The site on this actinomycete CGNR zinc finger domain protein is crowded with charge. Arginines line much of it, acidic residues lie among them, and exposed hydrophobic side chains are scarce. A binder has to cover this surface while paying for the water it strips from charged groups on both sides.

The target sequence: MASGGTRIQRLRFDTGATWLDLVATVGDAYGETPVERLRDTARLREWLDAEGLLPEHGPDDDDLVRARELRESLRGLALATLRGNPWPPGDVARVNEHLRADEPLELRDGQSGPRTRPPATTRAALARVARQAAQHLTGPEGGMLGACPARDCGMLFLDPTGRRVWCAAEICGVRHRVREHRRRRRAAG

The starting minibinder, 63 residues long: MKFKKKKDLTKKERYRLEYLKEDLSEAVKEFEKDIKKYGADADDKSFLKDLKHKIRAIERILN

Every structure here is modelled, and every statement about binding is a prediction from those models, with nothing measured. Each variant is built on the template, the best design so far, and compared with it.

The binder's first helix runs along the site, from target Asp49 and Glu51, past Arg7 and Arg10, to the target helix carrying Glu170 through Arg186. After a short loop, the binder's second helix also lies against that target helix.

## Variant 1: positions 12 and 18

We mutate lysine 12 to histidine and glutamate 18 to lysine. Lys12 forms salt bridges with target Asp21 and Glu51 and rests against Phe13 and Ala50, while Glu18 lies against target Arg10.

After these mutations, the binder is predicted to lose affinity. No reliable pose emerges. Histidine is short and mostly neutral, and the new lysine would face an arginine, so either could be responsible.

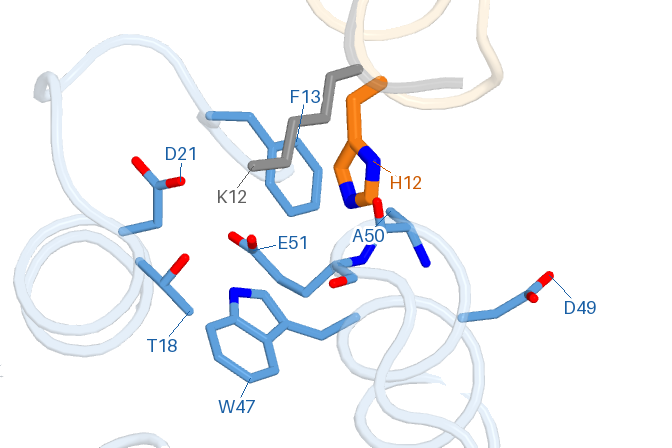
Lysine 12 to histidine, laid onto the template's pose near target Phe13, Asp21 and Glu51, with the old side chain gray, the new one orange and target residues blue. Here and below, any dashes link polar atoms that lie close in one sampled model; the text follows the consensus of the predictions, so the two can differ.

## Variant 2: position 15

Here we change tyrosine 15 to threonine. The tyrosine sits against target Leu11, Phe13 and Glu46, hydrogen bonding to the glutamate.

The modelled binder holds the target about as strongly as before. Thr15 keeps only Phe13. Binder Tyr19 loses its contacts with target Arg7 and Arg12, while binder Asp23 gains a salt bridge to target Arg10, which may compensate. The template stays.

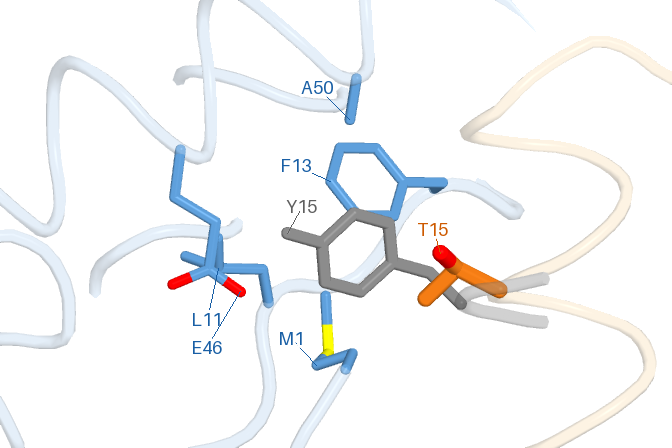
Tyrosine 15 to threonine, with target Leu11, Phe13 and Glu46.

## Variant 3: positions 18 and 44

This variant takes glutamate 18 to tryptophan and aspartate 44 to leucine. Glu18 touches target Arg10, and Asp44, on the second helix, pairs with target Arg184 and Arg185.

Relative to the template, the predicted interaction is weaker, and the binder cannot be placed with confidence. Both mutations remove a negative charge beside arginines, a plausible cost that we cannot apportion between them.

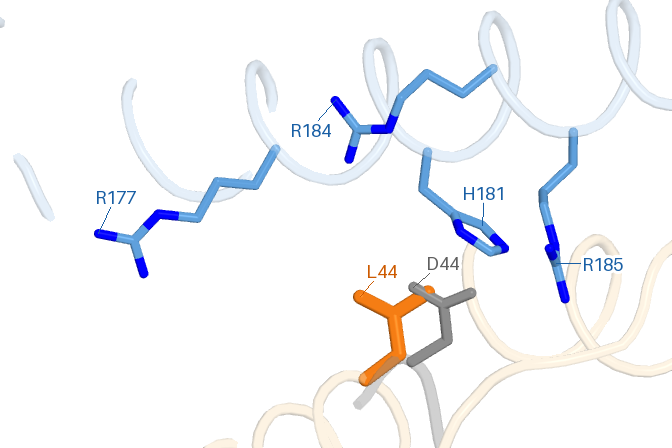
Aspartate 44 to leucine, with target Arg177, Arg184 and Arg185.

## Variant 4: positions 44 and 54

Next come aspartate 44 to valine and lysine 54 to tyrosine. Asp44 forms salt bridges with target Arg184 and Arg185, and Lys54 with target Glu170.

With these mutations, the binder appears in the model to bind less tightly, and its pose is uncertain. Neither replacement can form an ion pair. Valine is also a poor helix former, so the second helix itself may suffer.

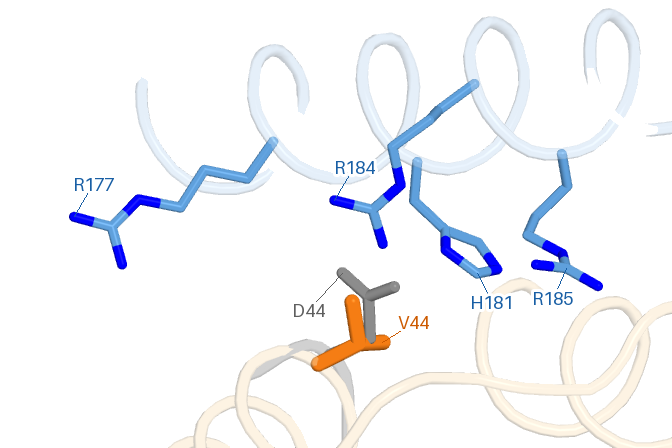
Aspartate 44 to valine, with target Arg177, Arg184 and Arg185.

## Variant 5: positions 29 and 38

We mutate lysine 29 to alanine and tyrosine 38 to phenylalanine. Lys29 has no lasting contact with the target. Tyr38 lies against target Arg182, Arg185 and Arg186, hydrogen bonding to the last.

After both changes, predicted affinity is about level with the template, which stays. Ala29 remains out of contact, Phe38 keeps Arg185 and Arg186, and binder Glu30 now packs against target Arg182. The ring probably matters more than its hydroxyl.

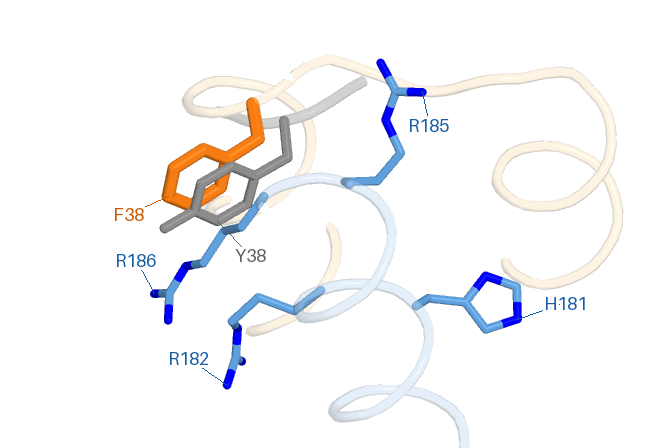
Tyrosine 38 to phenylalanine, with target Arg182, Arg185 and Arg186.

## Variant 6: position 22

The mutation is glutamate 22 to leucine. The glutamate touches target Thr6 and Arg7, hydrogen bonds to the Arg7 backbone and forms a salt bridge with Arg10.

Following this mutation, the binder is predicted to bind more strongly, and it becomes the template. Leu22 packs against Arg7 and Arg10. Elsewhere, binder Arg16 reaches target Phe13, and binder Tyr38 loses its hydrogen bond to target Arg186. Arginine has a hydrocarbon stem, and leucine can probably cover it without the cost of desolvating a carboxylate.

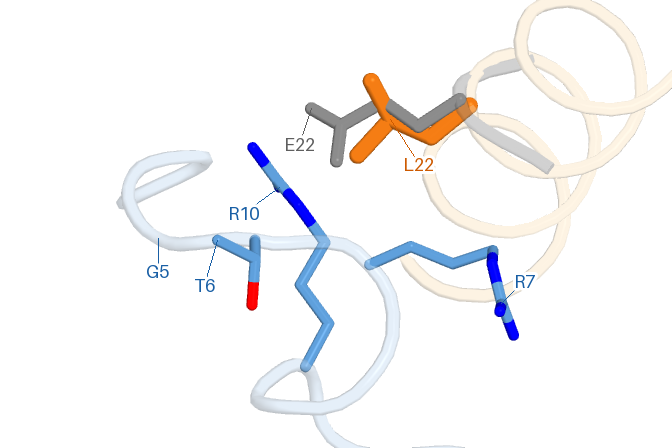
Glutamate 22 to leucine, with target Thr6, Arg7 and Arg10.

## Variant 7: positions 31 and 51

Now we take phenylalanine 31 to tyrosine and leucine 51 to tyrosine. Phe31 rests on target Val178 and His181, and Leu51 on target Val174.

These mutations weaken the predicted interaction, leaving no dependable pose. The valines offer a rare nonpolar patch, where extra bulk or an unpartnered hydroxyl from either tyrosine could be costly.

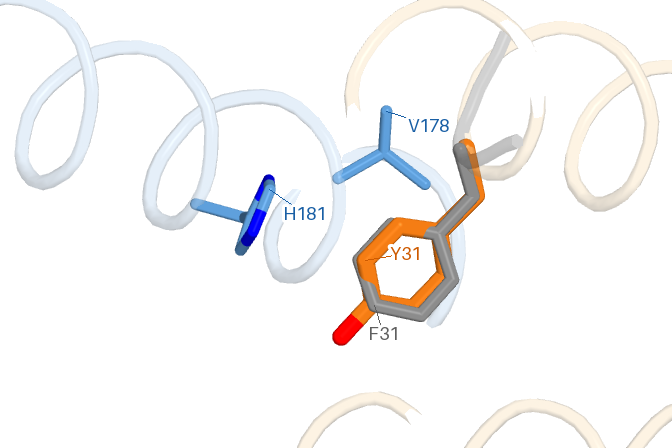
Phenylalanine 31 to tyrosine, with target Val178 and His181.

## Variant 8: positions 18 and 35

We change glutamate 18 to isoleucine and isoleucine 35 to leucine. In this template Glu18 only grazes target Ser3 and Arg10, and Ile35 just reaches target His181.

With this pair, the binder is expected to bind less tightly, and the model finds no convincing placement. Such light contacts do not explain the loss, though the charge near Arg10 or the binder's own packing may be involved.

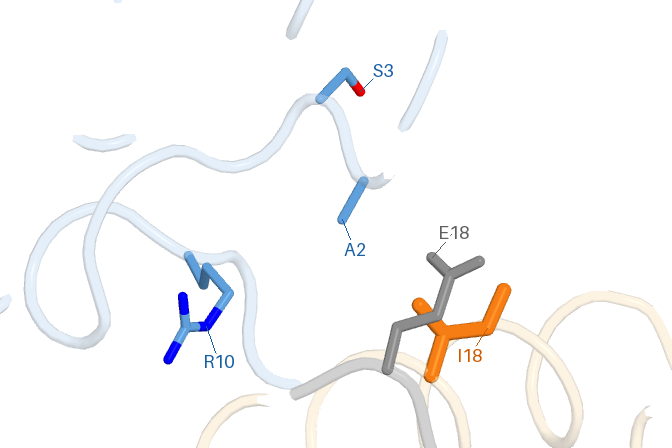
Glutamate 18 to isoleucine, with target Ala2, Ser3 and Arg10.

## Variant 9: positions 11 and 47

This variant combines lysine 11 to serine with phenylalanine 47 to aspartate. Lys11 pairs with target Asp49 and touches Ala50. Phe47 lies against target Val174 and Arg177.

After these mutations, predicted affinity falls sharply, and no pose can be trusted. Serine cannot replace the salt bridge, and aspartate would put a charge against a valine. Either or both could account for the drop.

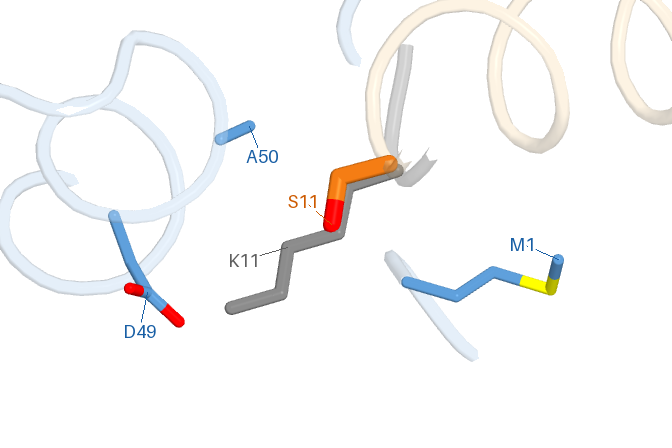
Lysine 11 to serine, with target Asp49 and Ala50.

## Variant 10: position 41

We mutate aspartate 41 to leucine in the binder's loop, where the aspartate makes only glancing contact with target Arg184 and Arg185.

The binder is now predicted to bind more weakly, with no well-defined pose. Direct contacts say little here. The aspartate may attract the arginines from a distance, or help shape the turn into the second helix.

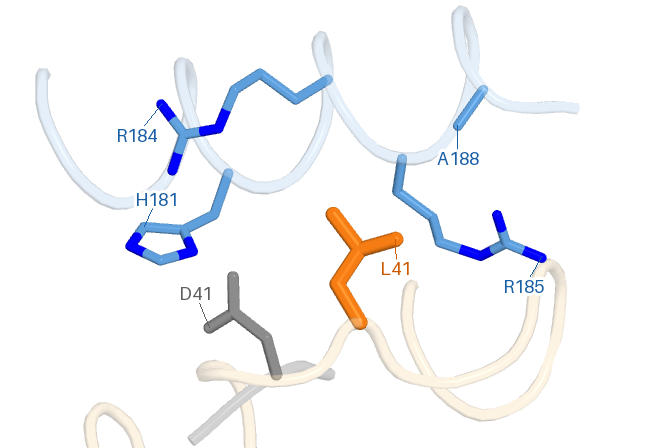
Aspartate 41 to leucine, with target His181, Arg184 and Arg185.

## Variant 11: positions 18 and 38

Here we take glutamate 18 to tyrosine and tyrosine 38 to arginine. Glu18 brushes target Ser3 and Arg10, while Tyr38 lies against target Arg185 and Arg186.

Relative to the template, the computed interaction is much weaker, and the placement is unreliable. An arginine among arginines invites repulsion, which the tolerated phenylalanine at 38 would avoid. However, every variant that replaces Glu18 also fares worse, always with a second mutation, so the cause remains open.

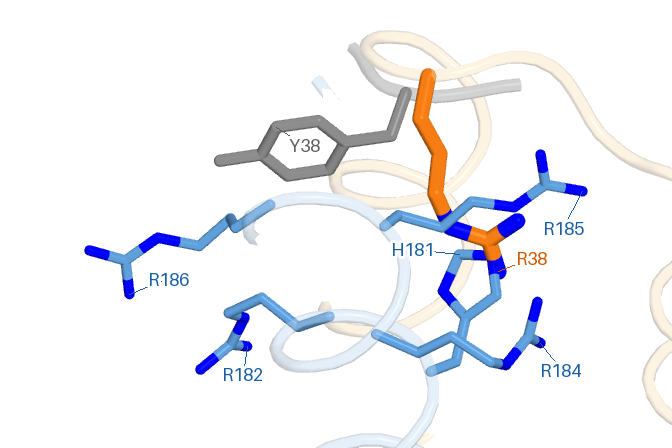
Tyrosine 38 to arginine, laid onto the template's pose, with target Arg182, Arg185 and Arg186.

## Variant 12: positions 11 and 31

We change lysine 11 to arginine and phenylalanine 31 to isoleucine. Lys11 contacts target Asp49 and Ala50, and Phe31 covers target Val178 and His181.

With these mutations, the modelled binder appears to bind about as tightly, so the template stays. Arg11 preserves the lysine's contacts, including the Asp49 salt bridge. Ile31 keeps only Val178, which binder Phe47 now touches too, and a few contacts shift elsewhere. Retaining a positive charge at 11 and a nonpolar side chain at 31 seems sufficient.

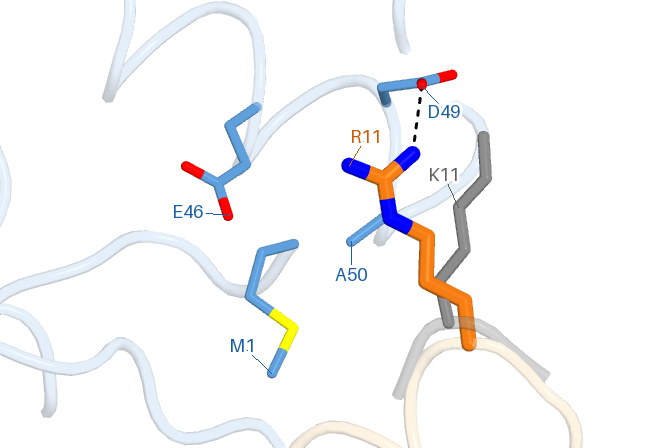
Lysine 11 to arginine, with target Glu46, Asp49 and Ala50.

## Variant 13: positions 23 and 34

The mutations are aspartate 23 to serine and aspartate 34 to asparagine. Asp23 touches target Ile171 and forms salt bridges with Arg7 and Arg175. Asp34 pairs with target Arg182.

After these changes, the binder shows a large predicted gain in affinity, and both pass into the template. Ser23 keeps Ile171 and Asn34 still touches Arg182, but their salt bridges are gone. Binder Tyr38 gains a backbone hydrogen bond to target Arg185, while binder Asp44 loses its pairing with that arginine.

The contacts alone do not explain so large a gain. A carboxylate beside Ile171 may cost more to desolvate than its ion pairs return, but neither mutation is tested alone.

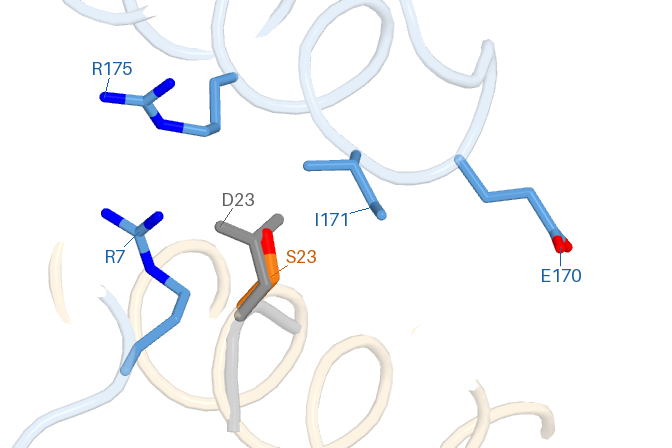
Aspartate 23 to serine, with target Arg7, Ile171 and Arg175.

## Variant 14: position 19

We mutate tyrosine 19 to alanine. The tyrosine hydrogen bonds to target Arg7 and packs against Arg7, Arg12 and Ile171.

Following this mutation, the binder is expected to bind more weakly. Ala19 only skims target Arg10, Leu11 and Arg12, and binder Ser23 takes over from Leu22 against target Arg7. The ring probably spans the gap between the target's N-terminal segment and Ile171, which a methyl group cannot do.

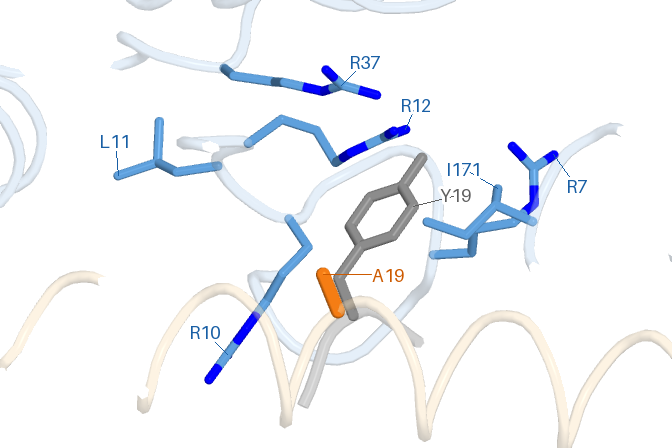
Tyrosine 19 to alanine, with target Arg7, Arg12 and Ile171.

## Variant 15: position 40

Next is alanine 40 to glycine, at a loop position in slight contact with target His181 and Arg185.

The mutation leaves the predicted interaction essentially unchanged, and the template stays. Gly40 is just as peripheral. Binder Asp44 regains its salt bridge to target Arg185 as binder Tyr38 loses its backbone hydrogen bond there. The methyl group seems to contribute little.

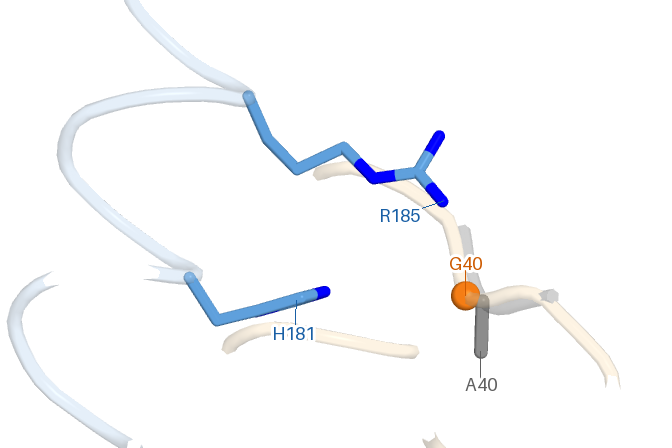
Alanine 40 to glycine, with target His181 and Arg185.

## Variant 16: position 26

We change glutamate 26 to lysine. The glutamate lies against target Arg7 and forms a salt bridge with it.

With this mutation, the binder appears in the model to bind far less tightly. Lys26 puts a positive charge close to Arg7, so attraction presumably turns into repulsion. With Leu22 and Ser23 already neutral, Arg7 may depend heavily on this glutamate.

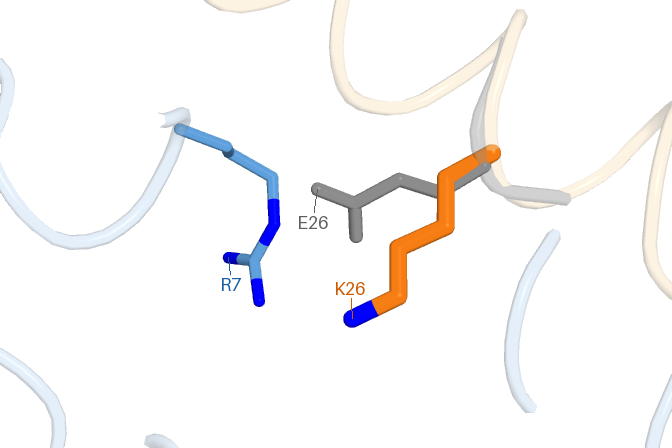
Glutamate 26 to lysine, with target Arg7.

## Variant 17: positions 20 and 27

We mutate leucine 20 to isoleucine and alanine 27 to serine. Leu20 rests against target Glu170 and Ile171, and Ala27 lightly touches target Val174 and Val178.

After these mutations, the binder is predicted to gain affinity, and both are kept. Ile20 has the same partners, and Ser27 also grazes target Arg175. Binder Tyr19 adds packing against target Arg10 and a hydrogen bond to Arg37. Binder Lys11 loses its packing against target Asp49 and Ala50, and binder Lys54 its salt bridge to target Glu170. A subtle reseating of the first helix may be responsible, but neither mutation can be credited alone.

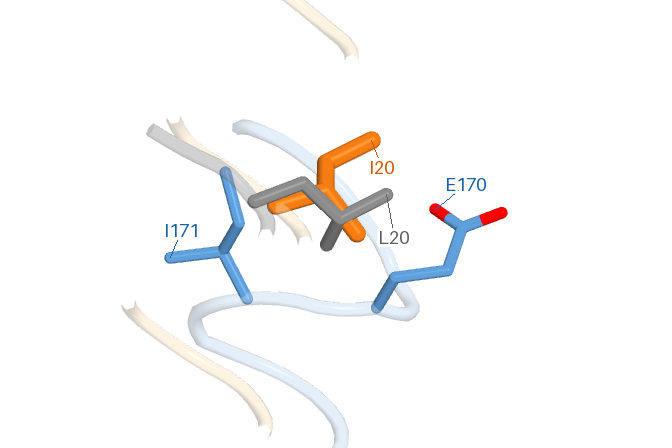
Leucine 20 to isoleucine, with target Glu170 and Ile171.

## What the predictions favor

The best design overall is variant 17: MKFKKKKDLTKKERYRLEYIKLSLSESVKEFEKNIKKYGADADDKSFLKDLKHKIRAIERILN

It carries Ile20, Leu22, Ser23, Ser27 and Asn34. Its interface is modelled with confidence, and it is predicted to bind far more strongly than the starting design.

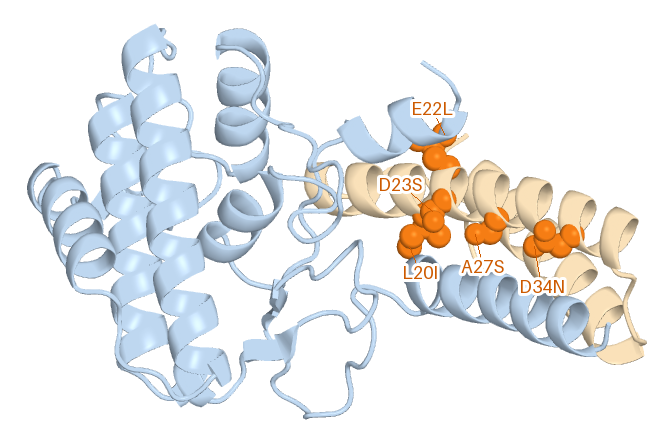
The final complex, with the target pale blue, the binder pale orange and side chains that differ from the start as orange spheres.

The predictions favor a first helix that covers the target's arginines with uncharged side chains while keeping selected ion pairs. The clearest single-mutation evidence supports a large side chain such as tyrosine at 19, leucine at 22 against target Arg7 and Arg10, glutamate at 26 facing target Arg7, and aspartate at 41 in the loop. Neutral polar residues at 23 and 34 are favored as a pair, as are Ile20 and Ser27.

Paired mutations suggest, less firmly, keeping positive charges at 11 and 12 for target Asp49, Asp21 and Glu51, and negative charges at 18 and 44 for the arginines. They also point to nonpolar side chains at 31, 47 and 51 over target Val174 and Val178, and an aromatic ring at 38. Positions 15, 29 and 40 tolerate the smaller residues tried.

The changes to avoid are a positive charge facing the target's arginines, a small residue at 19 and, probably, polar or charged replacements over the valines. Salt bridges need judging individually, since the favored design gives up several of those it starts with.